Researcher: Which surface of the target does this nanobody cover? The target is cartilage-associated protein from Culicinae mosquitoes.

Its sequence is: MSILYIIISVSLIQQSAFANAEDHDVDQASSSSSFIDFYEKGVQSYLTNEFEDCVYYLEQAVDRYRNYYETTANCRIECDYATRDVKNRGDFIHPVNIENLRFYELILKRTLCLTNCRKRNFKSLPFEEDFEGYYMDLFKNRRAYAYLHSCYTKTDQITEAASAALTYMVKHPGDTVMQKNFENSIETPGVNKTEIVDMEEKKFVELFVAGILALNDKNWENAVSFMESSVMQYIFDENQCRAYCEGEFDHGFLPDFISAIGSKWCHCLIV

The starting nanobody is: QVQLVESGGGLVQPGRSLRLSCAASGYTLDKSFVAWYRQAPGKQRELVASIPRRDTTDYADSVKGRFTISRDNGKNTVYLQMNSLKPEDTAVYYCNVRLRNYWGQGTQVTVSS

Folding the sequences together gives this model.
Amino acid sequence: MSILYIIISVSLIQQSAFANAEDHDVDQASSSSSFIDFYEKGVQSYLTNEFEDCVYYLEQAVDRYRNYYETTANCRIECDYATRDVKNRGDFIHPVNIENLRFYELILKRTLCLTNCRKRNFKSLPFEEDFEGYYMDLFKNRRAYAYLHSCYTKTDQITEAASAALTYMVKHPGDTVMQKNFENSIETPGVNKTEIVDMEEKKFVELFVAGILALNDKNWENAVSFMESSVMQYIFDENQCRAYCEGEFDHGFLPDFISAIGSKWCHCLIV
Amino acid sequence: QVQLVESGGGLVQPGRSLRLSCAASGYTLDKSFVAWYRQAPGKQRELVASIPRRDTTDYADSVKGRFTISRDNGKNTVYLQMNSLKPEDTAVYYCNVRLRNYWGQGTQVTVSS
Repeated sequence: MSILYIIISVSLIQQSAFANAEDHDVDQASSSSSFIDFYEKGVQSYLTNEFEDCVYYLEQAVDRYRNYYETTANCRIECDYATRDVKNRGDFIHPVNIENLRFYELILKRTLCLTNCRKRNFKSLPFEEDFEGYYMDLFKNRRAYAYLHSCYTKTDQITEAASAALTYMVKHPGDTVMQKNFENSIETPGVNKTEIVDMEEKKFVELFVAGILALNDKNWENAVSFMESSVMQYIFDENQCRAYCEGEFDHGFLPDFISAIGSKWCHCLIV
Repeated sequence: QVQLVESGGGLVQPGRSLRLSCAASGYTLDKSFVAWYRQAPGKQRELVASIPRRDTTDYADSVKGRFTISRDNGKNTVYLQMNSLKPEDTAVYYCNVRLRNYWGQGTQVTVSS
């Protein structure tokens, strides 16, 4: 995909947003911005060669996405727990049409709980159904890091550029262009290779590696401690992923329940 | 290698002030996206204040007007000035370099009368 197609697509979207640019640009700058708003500003800054702005906006976009993901997952976990009594009520289940009634009660209570949780946590964010799937996939696949790598490079932040390239490559191992860009970054004189990290690396992986290093040093007590922490963090991360993956019942629409379960089966095994 | 150390916590009466410090070693906080989080017992960790690379600070609604985040690049330190403290501000406060996911060990702040 050439950069030209990206430019054309962004220009068309920005053109519709620009129709009202003269109205109220001052009061909306900070408190109502979503990860989508920051991403679009970052991409626009990249396209206009404003690379310091690009870094500023994309860093905030990535951070806001992480907060959105974690908060949404936590809301879903909270609401699953809050409705556990409906799931466990044996006298409520009857074979034929009454089974659907218990199921509807669960969905309605869960949806109300989720709505209230979102209101508490996302007061200023609109519900953005039209673009949520596109932008969610964009960040889930770490595509923002391709722009971030370029903007770090253009602002002479080469260690950060190498980290962004590495972070992108974890999700795109066949991208030979980014692999070459990463190699060029780490070969630049003065790069601190010990600070090059996968910026989205899960903590359970870090703890596992620490446990292996302790084991190799025959530090048995620390090896056990790191391994136990790694397993607990893995379980936490898997629960977060499952909660996010399974939580698209936010709309309260039940007829597609079996299809929604099938279509929301996701791979949360992060290795 | 990278270490963030929070300090300045303690027990104070409501209405008093504290200043928390987050000092970094092995990492330069200049132009870093740094945030303060807090976690009260039994609650989720919540963002309190953030200072991105251009020092365009942002605050949670519950602390806006009372707390101020700032940085001193000469000391490689980020501060959280907490004024007019309330019992609901009681929590462990954590310093975080957001994009690198570096965390300090936390400092306890207790506000009680």

Modeller: It covers a largely helical, acidic surface. One target helix presents D53, E59 and D63 among V55, Y56, V62 and R64, with loop residues Q157 and E195 nearby. The binder's CDR2 and CDR3 loops make most of the contacts, joined by F33 of CDR1. All structures and binding effects here are computed, not measured. Numbering is sequential along each chain, with no antibody scheme.

Researcher: What does K31R/S32K in CDR1 do?

Modeller: The modelled interaction is about unchanged, so the starting nanobody remains the working design. Neither original residue has a steady contact. The new R31 grazes target Q157, and K32 forms a salt bridge with target E160. The pose shifts, and binder Y27 and R100 gain contacts too. The contacts do not explain why these additions bring no benefit.

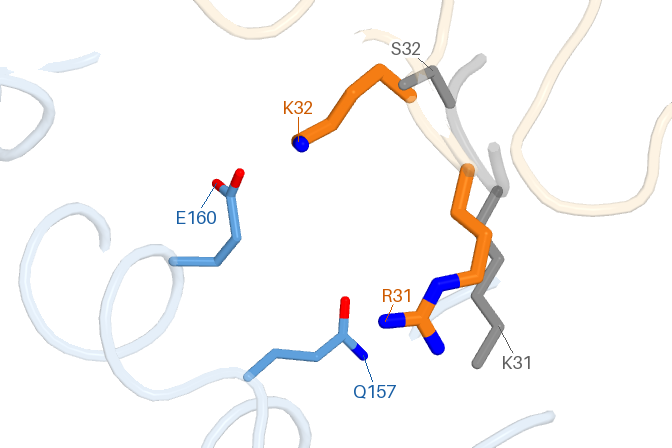
K31R/S32K beside target Q157 and E160, with old side chains gray, new ones orange and target residues blue. Only one of the repeated predictions is pictured each time, with dashes for its possible hydrogen bonds; a bond that most other predictions lack is treated as absent in the text.

Researcher: How about R53I/T56I in CDR2?

Modeller: This pair is predicted to stabilize the complex and enters the working design. Binder R53 lies against target V55, pairs with E59 and hydrogen-bonds to Q157; isoleucine instead nestles against target E52, V55 and Y56. At binder position 56, a hydrogen bond to target Y56 gives way to packing.

The nanobody repositions, gaining contacts through its V2, Y27 and K31 and losing others, including the salt bridge from its D58 to target R64. The valine and tyrosine patch plausibly suits nonpolar partners that shield it from water, though neither mutation can take the credit alone.

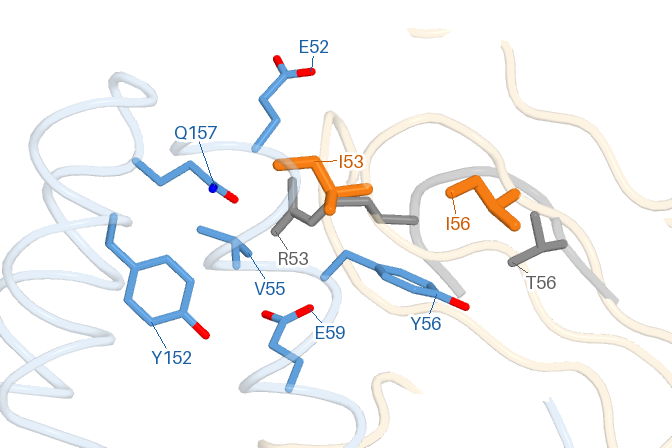
R53I/T56I with target E52, V55, Y56, E59, Y152 and Q157.

Researcher: And L99H/R100G in CDR3?

Modeller: It is predicted to be severely damaging and is dropped. Binder L99 rests on target E59, V62 and M199, while binder R100 forms salt bridges with target E160 and E195 and a hydrogen bond with S163. The variant cannot be placed reliably. Histidine is more polar than leucine, and glycine removes the charged side chain, so either could be responsible.

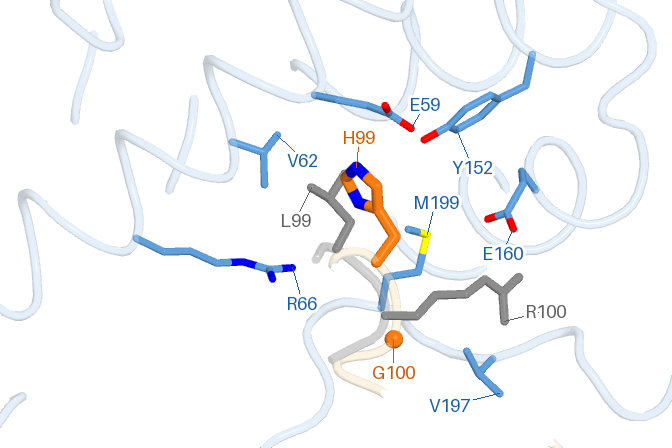
L99H/R100G laid onto the earlier pose, with target E59, V62, R66, Y152, E160, V197 and M199.

Researcher: What comes of S32K/D58E?

Modeller: The modelled interaction gets stronger, and both mutations carry forward. Neither old residue holds a steady contact in the working design. Now K32 in CDR1 leans on target E160, and E58 in CDR2 forms a salt bridge with target R64. Glutamate's extra methylene may supply the reach that aspartate lacks in this pose, but the lysine could also contribute.

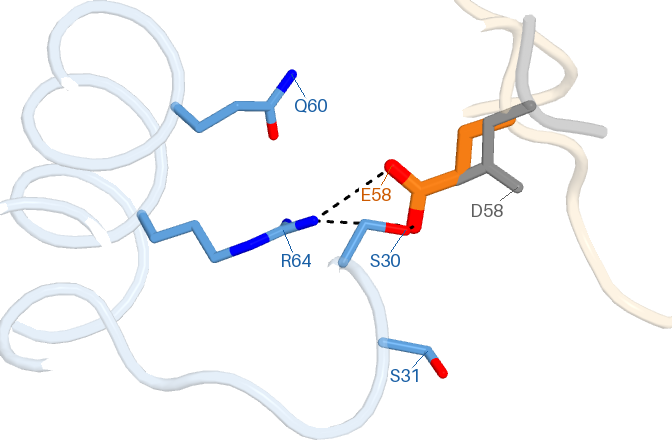
D58E with target S30, S31, Q60 and R64.

Researcher: What about E58W with Y102I in CDR3?

Modeller: That step underperforms badly in silico and is set aside. Binder E58 loses its salt bridge to target R64, binder Y102 loses its hydrogen bond to target E195, and neither replacement finds a lasting partner. Binder R100 also sheds several contacts. A little new packing elsewhere apparently cannot make up for the missing polar interactions.

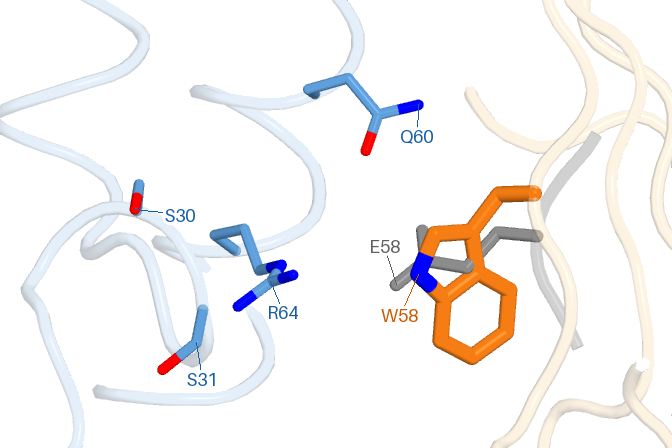
E58W with target S30, S31, Q60 and R64.

Researcher: How does L99Y/Y102F fare?

Modeller: It is predicted to destabilize the complex greatly, so the working design stands. With no dependable pose, only the old contacts offer clues. Tyrosine may be too bulky for leucine's place against target E59 and V62, and phenylalanine lacks the hydroxyl with which binder Y102 can bond to target E195.

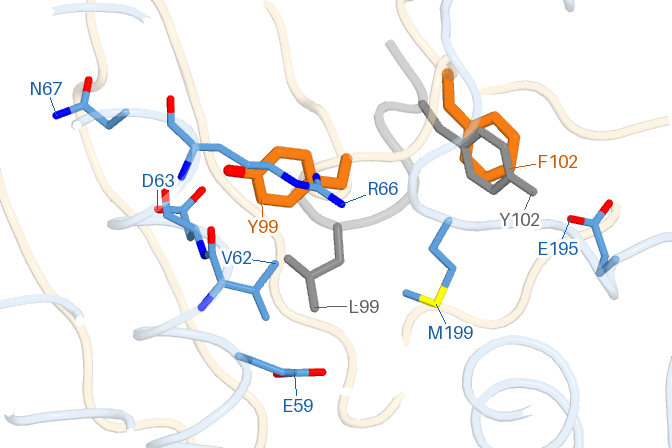
L99Y/Y102F superimposed on the earlier pose, with target E59, V62, D63, R66, N67, E195 and M199.

Researcher: And G26H/E58Y?

Modeller: The modelled interaction gets much weaker, and the pair is discarded. In the working design, G26 of CDR1 just brushes target N192 and E195, and binder E58 pairs with target R64. The variant's placement is uncertain. Tyrosine cannot keep that charge pair, and histidine might crowd the target or distort a loop that relies on glycine's flexibility.

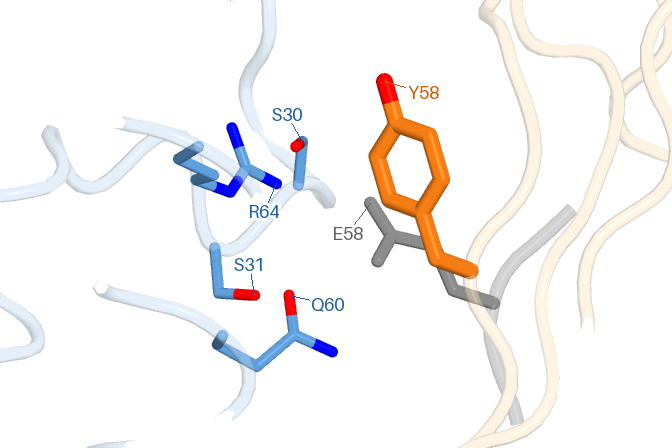
E58Y with target S30, S31, Q60 and R64.

Researcher: What happens with D30T/I56T?

Modeller: It underperforms in silico and is not kept. Position 30 in CDR1 only skims target Q157 with either residue. Threonine at binder position 56 hardly reaches target Y56, where isoleucine packs. Binder R54 picks up that tyrosine, but both it and I53 lose their packing against target E52. Reduced nonpolar coverage is a likely cause, although D30T is not ruled out.

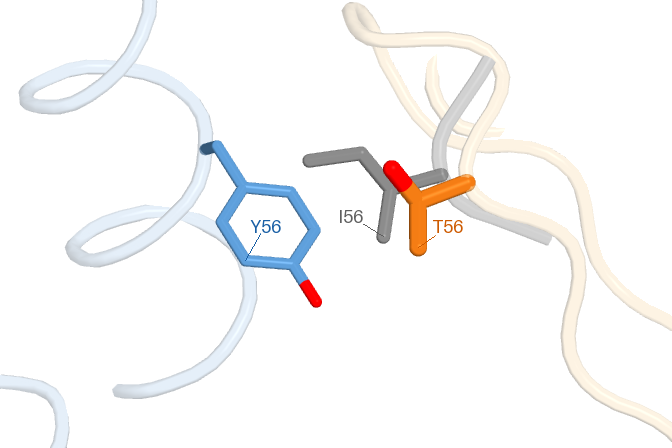
I56T beside target Y56.

Researcher: What is the prediction for F33Y/R54P?

Modeller: The pair is predicted to be highly damaging, leaving the working design as it is. Binder F33 lies across target E59, Q60 and D63, while binder R54 rests on target E52 and pairs with D53. No trustworthy pose emerges for the variant. Proline removes the positive charge and constrains the backbone, which could upset CDR2, but the tyrosine's share is unknown.

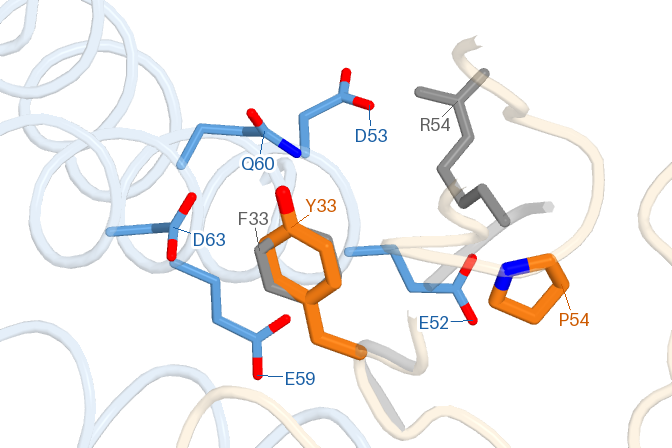
F33Y/R54P laid onto the earlier pose, with target E52, D53, E59, Q60 and D63.

Researcher: And K31R/P52A?

Modeller: This variant outperforms the working design in silico and takes its place. Arginine keeps lysine's hydrogen bond to the backbone of target T155 and its packing against Q157. Alanine, like proline, touches target Y56. Binder V2 and R100 actually lose some packing, so the contacts do not explain the gain. Replacing proline may let CDR2 relax, but that is conjecture.

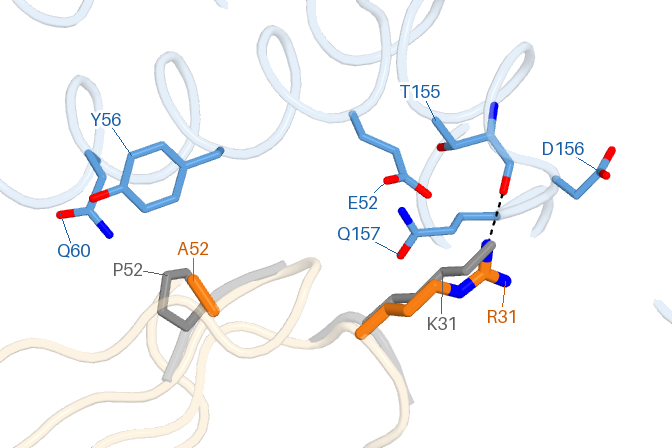
K31R/P52A with target E52, Y56, Q60, T155, D156 and Q157.

Researcher: What does R98F/Y102L do in CDR3?

Modeller: It is predicted to destabilize the complex sharply and is dropped. Binder R98 forms a salt bridge with target D63, whereas phenylalanine settles against target E59, V62 and R66. The pose shifts, bringing binder Y37 to target D63 and N67, while binder L99 loses its contacts with target E59 and R66. Phenylalanine seems to displace its neighbor as well as giving up a charge pair. Binder position 102 has no steady contact before or after.

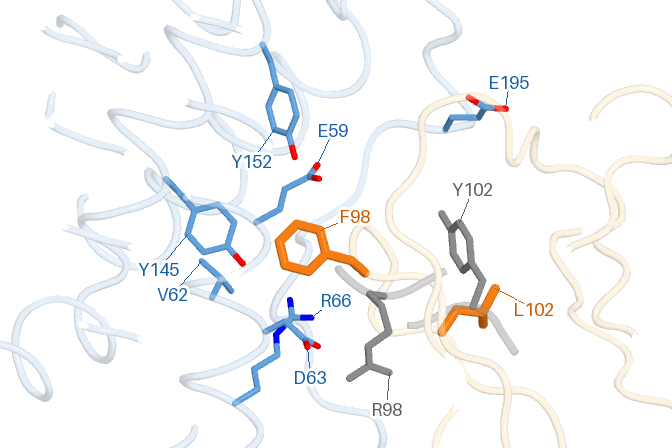
R98F/Y102L with target E59, V62, D63, R66, Y145, Y152 and E195.

Researcher: How about F33K/R54H?

Modeller: The modelled interaction becomes far weaker, so neither mutation stays. The variant has no reliable pose. Lysine probably cannot reproduce the flat ring's fit over target E59, Q60 and D63, despite their net negative charge. Histidine, shorter than arginine and mostly neutral, is likely a poorer partner for target D53.

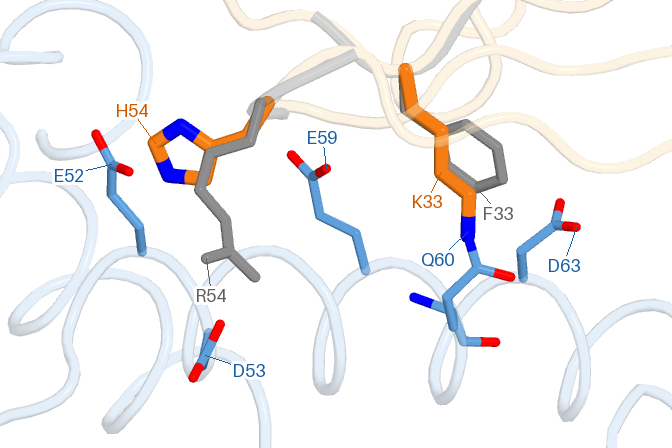
F33K/R54H superimposed on the earlier pose, with target E52, D53, E59, Q60 and D63.

Researcher: And F33N/R100T?

Modeller: That step is predicted to be damaging and is set aside. Asparagine only grazes target E59 and Q60, where phenylalanine packs. Threonine gives up arginine's salt bridge to target E160 and its hydrogen bonds to S163 and the E195 backbone, making just a glancing contact with R66. Both replacements appear too small for these sites.

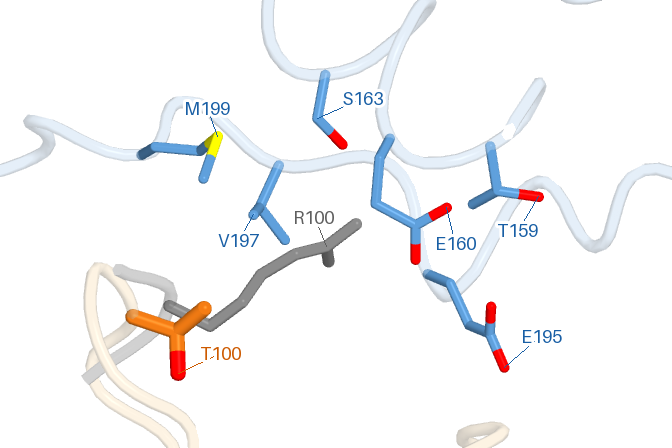
R100T with target T159, E160, S163, E195, V197 and M199.

Researcher: What follows from F33Y/I53L?

Modeller: It underperforms in silico, and the working design holds. Tyrosine keeps the ring's packing and adds hydrogen bonds to target Q60 and D63. Leucine retains target E52 and V55 but loses Y56. That lost packing may matter, or the new bonds may not repay the cost of stripping water from the hydroxyl.

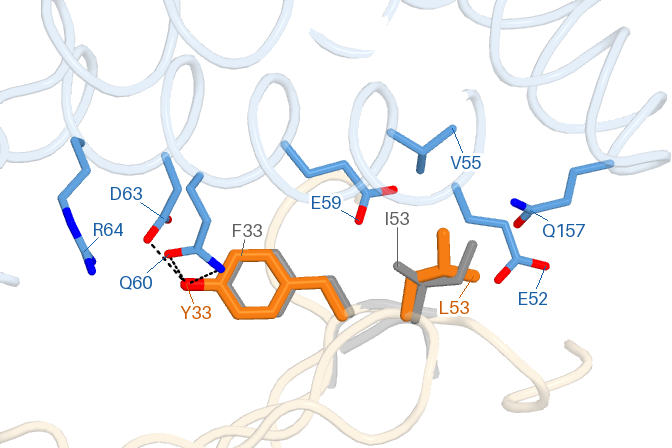
F33Y/I53L with target E52, V55, E59, Q60, D63, R64 and Q157.

Researcher: What about A52M/R54Y in CDR2?

Modeller: It is predicted to be very damaging and is not adopted. The variant cannot be positioned with confidence. Methionine may overfill the space beside target Y56 that accommodates alanine or proline, and tyrosine cannot replace arginine's salt bridge to target D53.

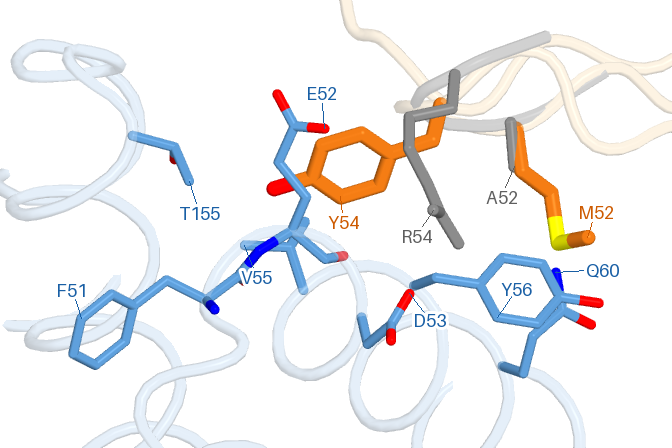
A52M/R54Y laid onto the earlier pose, with target F51, E52, D53, V55, Y56, Q60 and T155.

Researcher: Which design comes out best overall?

Modeller: The one carrying K31R/S32K/P52A/R53I/T56I/D58E. It far outperforms the starting nanobody in silico, and its interface is predicted with confidence.

Its sequence is: QVQLVESGGGLVQPGRSLRLSCAASGYTLDRKFVAWYRQAPGKQRELVASIAIRDITEYADSVKGRFTISRDNGKNTVYLQMNSLKPEDTAVYYCNVRLRNYWGQGTQVTVSS

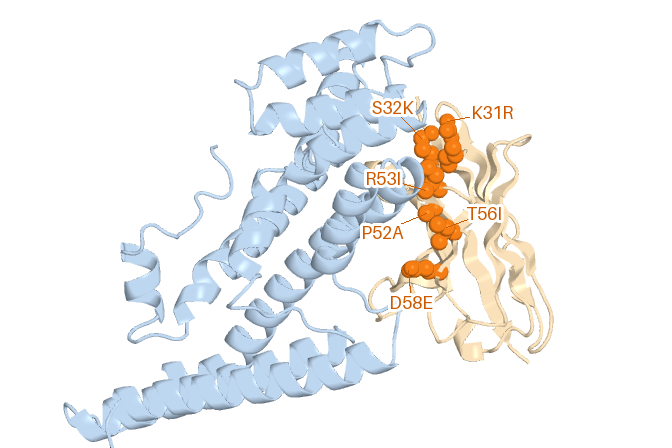
The whole final complex, with the target pale blue, the binder pale orange and side chains that differ from the start as orange spheres.

Researcher: So what does this target want from a binder?

Modeller: The predictions favor nonpolar packing along the helix, bordered by matched charges. For packing, that means binder I53, I56 and a small A52 around target Y56, with binder F33 over target E59, Q60 and D63, and binder L99 against target V62.

For charge, they favor binder arginines at 54, 98 and 100, facing target D53, D63 and E160 respectively, and binder E58 and D61 facing target R64 and K123. In CDR1, Y27 and K32 also meet target E160, while R31 reaches target T155 and Q157.

Because the mutations come in pairs, preferences at single positions remain inferences. With that caution, the predictions argue against trading the salt bridges at binder positions 54, 58 and 98 for aromatic rings, shortening R100, replacing F33 with a polar residue, or putting bulky side chains at 52 and 99.